# Editing a minibinder against a DUF4160 protein

The target was a DUF4160 domain-containing protein from Cyanobacteriota, possibly one domain of it.

Target sequence: MPILLRDKNLRVLVNPGDHDPLHVHVISSEFEVKIDISGDEACVLEKGQKHQNTTNAKHTRVALALCQANLQYLKTEARKYYV

Starting binder sequence: SEEEAKEILEELKEVAKFNKELYEVVKDFSDIFERSGGANAQLLRLMLDMANDIMEEVEKEGVEGAEEKLKLLEEQKELLRKMIEEAEEAERSS

Backbone model:
Amino acid sequence: MPILLRDKNLRVLVNPGDHDPLHVHVISSEFEVKIDISGDEACVLEKGQKHQNTTNAKHTRVALALCQANLQYLKTEARKYYV
Amino acid sequence: SEEEAKEILEELKEVAKFNKELYEVVKDFSDIFERSGGANAQLLRLMLDMANDIMEEVEKEGVEGAEEKLKLLEEQKELLRKMIEEAEEAERSS
Repeated sequence: MPILLRDKNLRVLVNPGDHDPLHVHVISSEFEVKIDISGDEACVLEKGQKHQNTTNAKHTRVALALCQANLQYLKTEARKYYV
Repeated sequence: SEEEAKEILEELKEVAKFNKELYEVVKDFSDIFERSGGANAQLLRLMLDMANDIMEEVEKEGVEGAEEKLKLLEEQKELLRKMIEEAEEAERSS
């Protein structure tokens, strides 16, 4: 999966050919969570066939903040890998 | 205001020091917020959620000074609610 953004121990990745809605994976050594970036507010995407979320509320808040702070950049870059 | 948000983040980090894992999470959040350069309403809502997460840990662990920590956190949440209203109004006016 291409890496779109790195922030210390966090990586934001896109999975080529994933289904709508437009989303990214925020991954660290401690958690993985899918974040829907299709709208104006980043939110957790709980459904997916390839990857399950392994996170808690606190790690999820960090992932949401990272995606929200970089939302337009992530939309632009992630869209390049969607059909 | 950005200065008020920074003060709130410092208070959240201070309250979180009883738990190393919690502190690191709050610090990571704080660093992301400061790099964003703004009092964006959505980021402020996430900070409000973070304050609630810290309150849950304080209650769960029964830490020393829990009553004082919870009272401080409620004060920060009230400030955040006001800041969110202001940010939403400003965004609507732009």

Nothing was measured in the lab: every structure and outcome here is a computer prediction.

## 1. Position 29

Changing the binder's phenylalanine 29 to glutamine made predicted binding much weaker. From helix 2, Phe29 had rested against Val62 and Ala65 on a target helix, and without it the model could not place the binder reliably. A polar amide probably made a poor cover for this nonpolar patch. The starting design remained the reference, the best design so far.

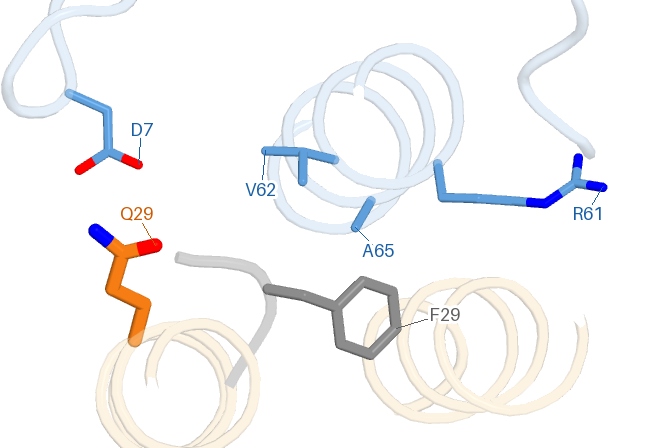
Phenylalanine 29 (gray) to glutamine (orange), overlaid on the earlier pose, with target Arg61, Val62 and Ala65 in blue. In every panel, a dashed line is a polar contact in that particular model; the text counts only contacts that most of the models share.

## 2. Position 46

With leucine 46 changed to tyrosine, predicted binding was weaker. Leu46, on binder helix 3, had lain against target Leu64 and Ala65. Tyrosine kept both contacts, reached target Gln68 and formed a hydrogen bond to the backbone of target Ala42. These additions did not explain the loss, though the longer, rigid ring may have fitted less comfortably. Leucine stayed.

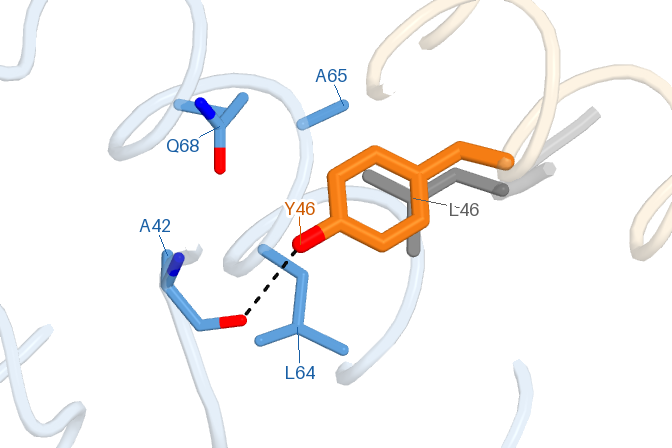
Leucine 46 to tyrosine, beside target Ala42, Leu64, Ala65 and Gln68.

## 3. Position 61

Predicted binding was stronger after the edit of the binder's glutamate 61 to glutamine. Neither side chain made a steady contact with the target from this spot on helix 3. Removing a charge from an acidic binder might have helped indirectly, but the contacts gave no explanation. This design became the reference.

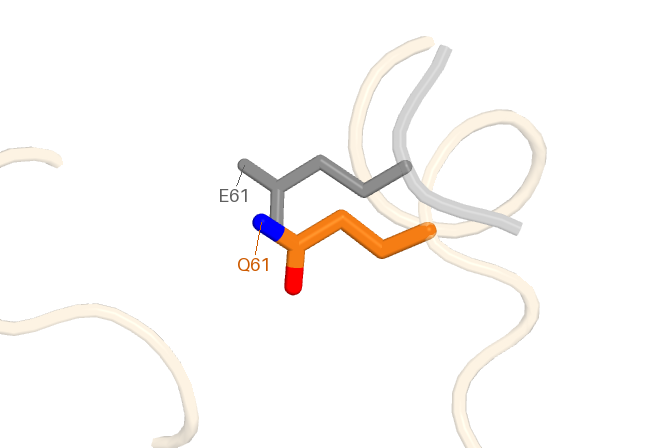
Glutamate 61 to glutamine, with no target residue near enough to draw.

## 4. Positions 29, 40 and 42

This trial changed phenylalanine 29 to histidine, asparagine 40 to serine and glutamine 42 to valine, and predicted binding was far weaker. In the reference, Phe29 had covered target Ala65, the loop residue Asn40 had grazed target Gln68, and Gln42 had met target Glu41 and Gln68. The variant had no dependable pose. Trial 1 made the loss of Phe29 a likely contributor, but the edits could not be separated, and none was kept.

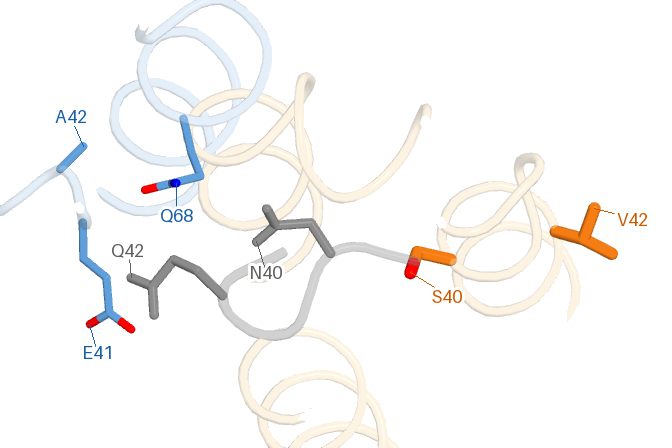
Glutamine 42 to valine and asparagine 40 to serine, overlaid on the earlier pose near target Glu41, Ala42 and Gln68.

## 5. Positions 42 and 57

Glutamine 42 to glutamate, together with glutamate 57 to leucine, gave much weaker predicted binding. Glu42 kept the old contacts but put a negative charge beside target Glu41. Farther along helix 3, Leu57 only brushed target Lys58, where glutamate had formed a salt bridge. Either the repulsion or the lost attraction could have been costly, and the reference stood.

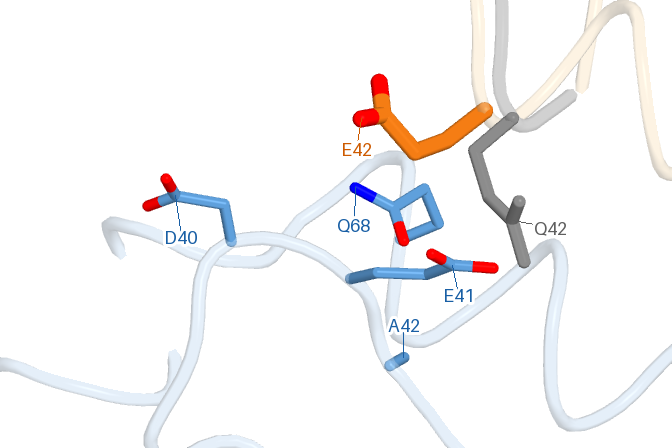
Glutamine 42 to glutamate, near target Asp40, Glu41, Ala42 and Gln68.

## 6. Positions 40 and 45

Predicted binding was far weaker with asparagine 40 to histidine and arginine 45 to valine. Asn40 had made only a glancing contact with target Gln68, whereas Arg45 on helix 3 had paired with Glu41 in a target loop. Short, uncharged valine could not supply that salt bridge, a plausible but untested reason why the binder's placement became uncertain. Both edits were dropped.

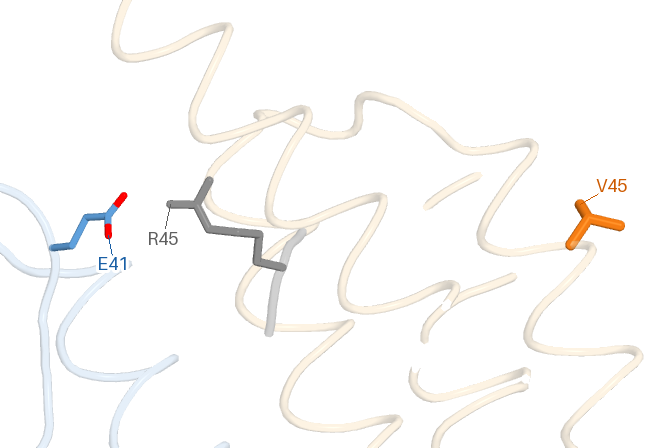
Arginine 45 to valine, overlaid on the earlier pose opposite target Glu41.

## 7. Positions 50 and 57

Two edits on helix 3, methionine 50 to aspartate and glutamate 57 to aspartate, left predicted binding weaker. Asp50 added a salt bridge to target Arg61, which methionine had simply leaned on, and Asp57 preserved the bridge to target Lys58. Binder Glu21 also gained a hydrogen bond to target Thr55. However, the bridges from binder Asp49 to target Arg61 and from binder Arg45 to target Glu41 disappeared. The new acid may have competed with its neighbor for the same arginine. The reference did not change.

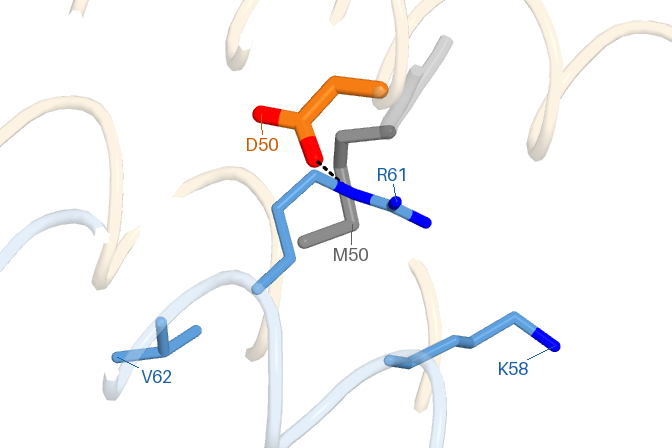
Methionine 50 to aspartate, facing target Lys58, Arg61 and Val62.

## 8. Position 42

Changing glutamine 42 to phenylalanine left predicted binding about the same. The ring retained target Glu41 and Gln68 and extended to target Leu64, while neighboring binder Leu43 lost touch with Gln68. The site evidently had room for an aromatic group, but with no clear gain the edit was not adopted in this trial.

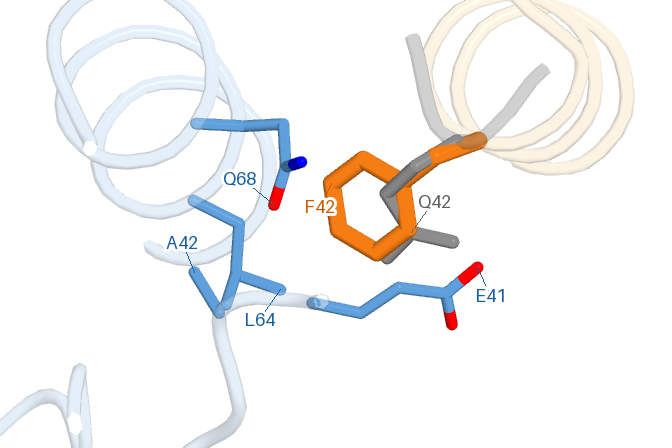
Glutamine 42 to phenylalanine, among target Glu41, Ala42, Leu64 and Gln68.

## 9. Positions 43 and 50

Leucine 43 to aspartate and methionine 50 to tyrosine together made predicted binding much weaker. Leu43 had sat against target Ala65 and Gln68, and Met50 against target Arg61. No trustworthy pose emerged for the variant. A charge against the nonpolar alanine could have been responsible, as could a bulky ring beside the arginine. Neither edit went forward.

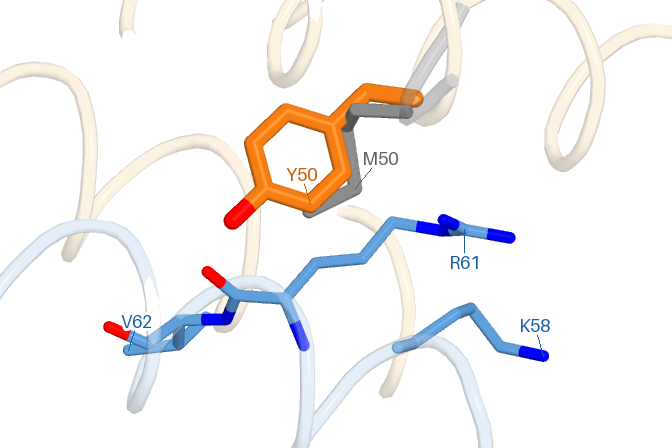
Methionine 50 to tyrosine, overlaid on the earlier pose near target Lys58, Arg61 and Val62.

## 10. Positions 35 and 53

The pairing of arginine 35 to leucine with aspartate 53 to glycine yielded far weaker predicted binding. Arg35 on helix 2 had formed a salt bridge with Asp7 on a target strand, while Asp53 on helix 3 had bridged to target Arg61 and touched Lys58. With both charges gone, the model could not settle on a binding position. Glycine may also have loosened the helix. The pair was discarded.

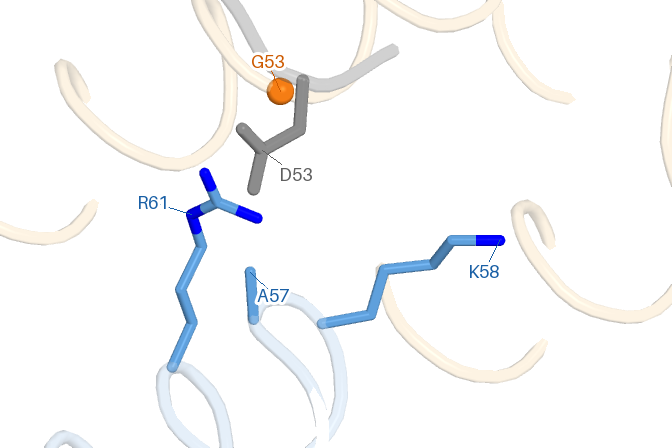
Aspartate 53 to glycine, near target Ala57, Lys58 and Arg61.

## 11. Position 49

After aspartate 49 to serine, predicted binding was weaker. Serine still touched target Arg61 from helix 3 but could not form aspartate's salt bridge. As the only edit, it suggested that the charge mattered beyond mere contact. Asp49 was retained.

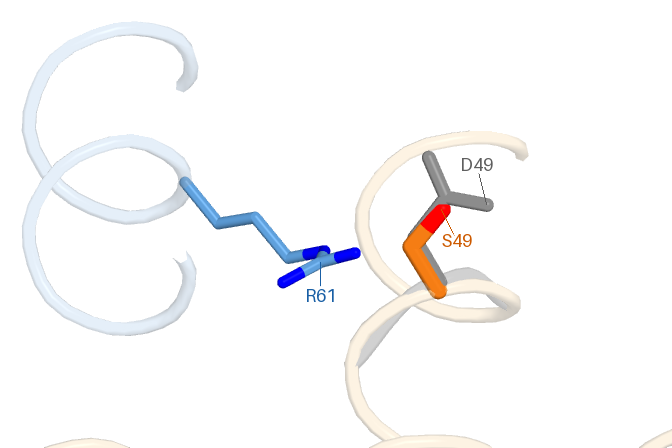
Aspartate 49 to serine, beside target Arg61.

## 12. Positions 22 and 42

Combining leucine 22 to aspartate with glutamine 42 to phenylalanine made predicted binding stronger. On helix 2, Asp22 turned a nonpolar contact with target Lys58 into a salt bridge, and Phe42 again reached target Leu64. Binder Glu21 gained a hydrogen bond to target His59 and binder Val25 met target Val62, although Asp49 lost its bridge to target Arg61.

Phe42 alone had made no clear difference to the same reference in trial 8, so the gain appeared to need Asp22, whether by itself or with the ring. Both edits entered the new reference.

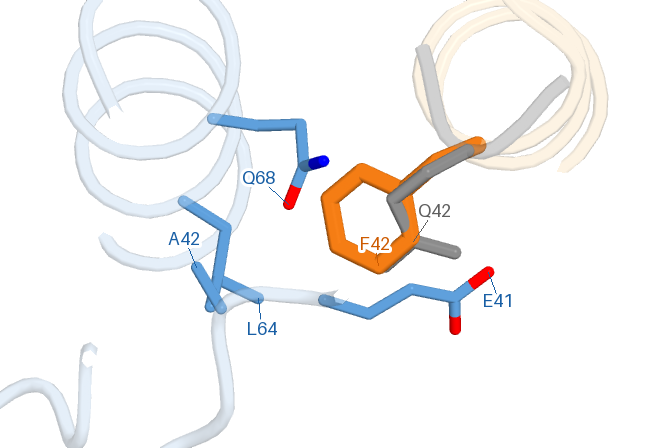
Glutamine 42 to phenylalanine, with target Glu41, Ala42, Leu64 and Gln68.

## 13. Positions 25 and 35

Predicted binding was much weaker with valine 25 to aspartate and arginine 35 to glutamine, both on helix 2. Val25 had touched target Lys58 and Val62. Aspartate kept the first, lost the second and formed a salt bridge with target Arg61. Gln35 scarcely reached target Asp7, arginine's former partner, and binder Glu21 lost its hydrogen bond to target His59. The new bridge apparently did not repay these losses, and the edits were set aside.

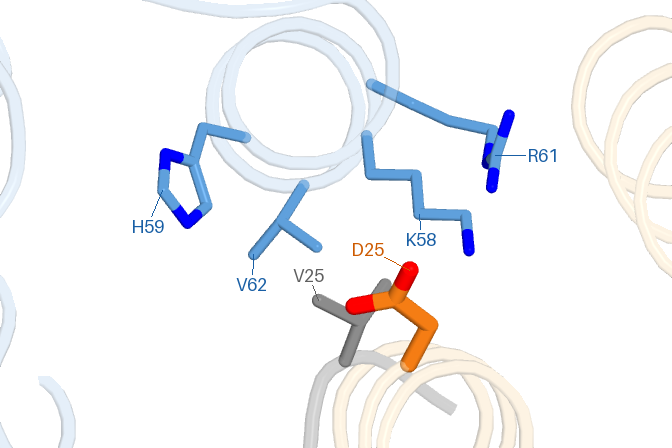
Valine 25 to aspartate, near target Lys58, His59, Arg61 and Val62.

## 14. Positions 2, 38 and 43

Glutamate 2 to phenylalanine, glycine 38 to glutamate and leucine 43 to methionine gave stronger predicted binding. Position 2 in helix 1 and position 38 in a loop had no steady target contact before or after. Met43 kept leucine's contact with target Ala65 and added Ala69, while binder Phe42 gained target Ala42. Methionine's flexible reach offered the most visible explanation, but it was not tested alone, and trial 3 had shown that an edit without contacts could matter. All three were carried into the reference.

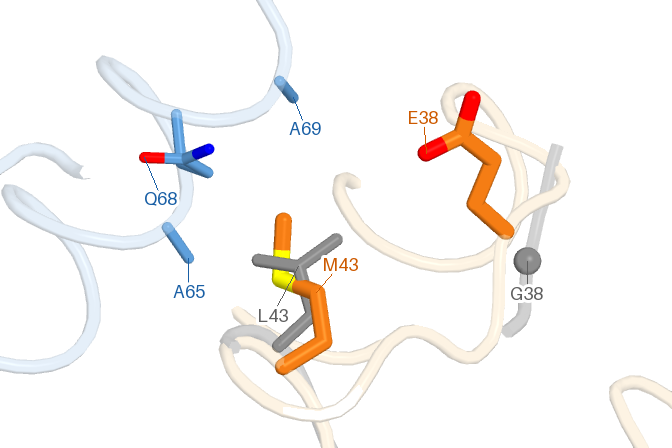
Leucine 43 to methionine and glycine 38 to glutamate, with target Ala65, Gln68 and Ala69.

## 15. Positions 27 and 53

Two charge reversals, lysine 27 to glutamate and aspartate 53 to arginine, resulted in weaker predicted binding. On helix 2, Glu27 removed a like-charge pairing with target Lys8 but hardly touched that residue. Arg53 leaned on target Ala57 and placed a positive charge near target Arg61, where aspartate had made a salt bridge. That switch from attraction to repulsion was the likelier cause. The reference held.

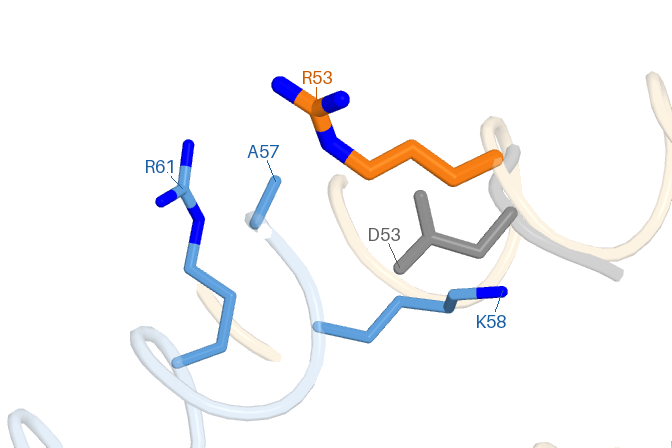
Aspartate 53 to arginine, near target Ala57, Lys58 and Arg61.

## 16. Positions 21 and 46

With glutamate 21 to serine and leucine 46 to tyrosine, predicted binding was far weaker. Ser21, on helix 2, kept neither glutamate's salt bridge to target Lys58 nor its hydrogen bond to target His59. Tyr46 formed hydrogen bonds to target Gln68 and the Ala42 backbone but gave up leucine's contact with target Arg61. The binder shifted, pulling its Phe42 off target Ala42 and Leu64 and its Val25 off target Val62. Tyrosine had already been unfavorable in trial 2, and losing Glu21 may have deepened the effect. Neither edit was kept.

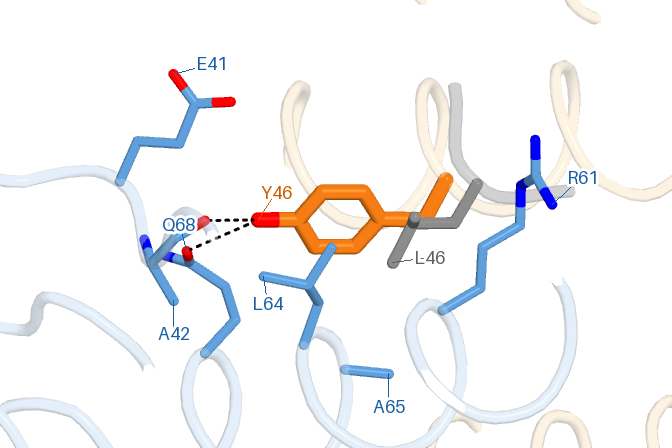
Leucine 46 to tyrosine, among target Glu41, Ala42, Arg61, Leu64, Ala65 and Gln68.

## The resulting design

The best design was the reference from trial 14, with Phe2, Asp22, Glu38, Phe42, Met43 and Gln61 as its changes. Its predicted binding was much stronger than that of the starting design, and its interface was modelled with confidence.

Final binder sequence: SFEEAKEILEELKEVAKFNKEDYEVVKDFSDIFERSGEANAFMLRLMLDMANDIMEEVEKQGVEGAEEKLKLLEEQKELLRKMIEEAEEAERSS

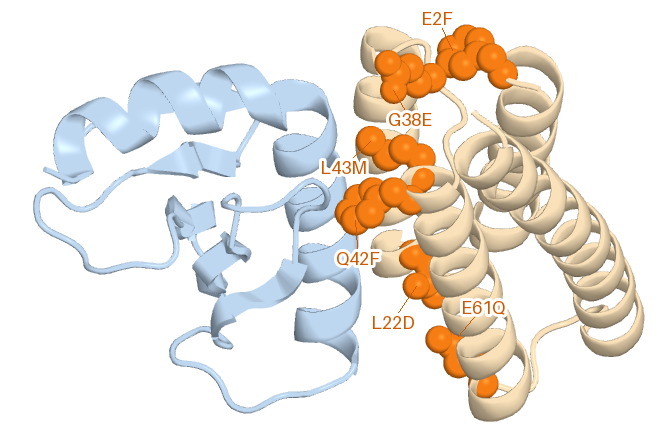
The final complex, with the target in pale blue, the binder in pale orange and the side chains that differ from the start as orange spheres.

## What this target wanted

The predictions favored nonpolar side chains from binder helices 2 and 3 over the target's Val62, Leu64, Ala65, Leu66 and Ala69. Val25, Phe29, Ile32, Met43 and Leu46 supplied this cover, with Phe42 tolerated at the edge. Single edits supported keeping Phe29 and Leu46 most directly.

Around that patch, the predictions favored complementary charges. Binder Glu21, Asp22 and Glu57 faced target Lys58, and binder Asp49 and Asp53 faced target Arg61. Binder Asp28 and Asp31, neither of them edited, paired with target Lys8, while binder Arg35 and Arg45 met target Asp7 and Glu41. Of these, only Asp49 was tested alone.

The changes to avoid, on these predictions, were polar replacements for Phe29, tyrosine at binder position 46 and removal of the established salt-bridging side chains. Combined edits also cautioned against an acid at binder position 42, a base at 53, and acids in place of the nonpolar residues at 25, 43 and 50. An added salt bridge or hydrogen bond often came with weaker predicted binding when existing contacts were lost along the way.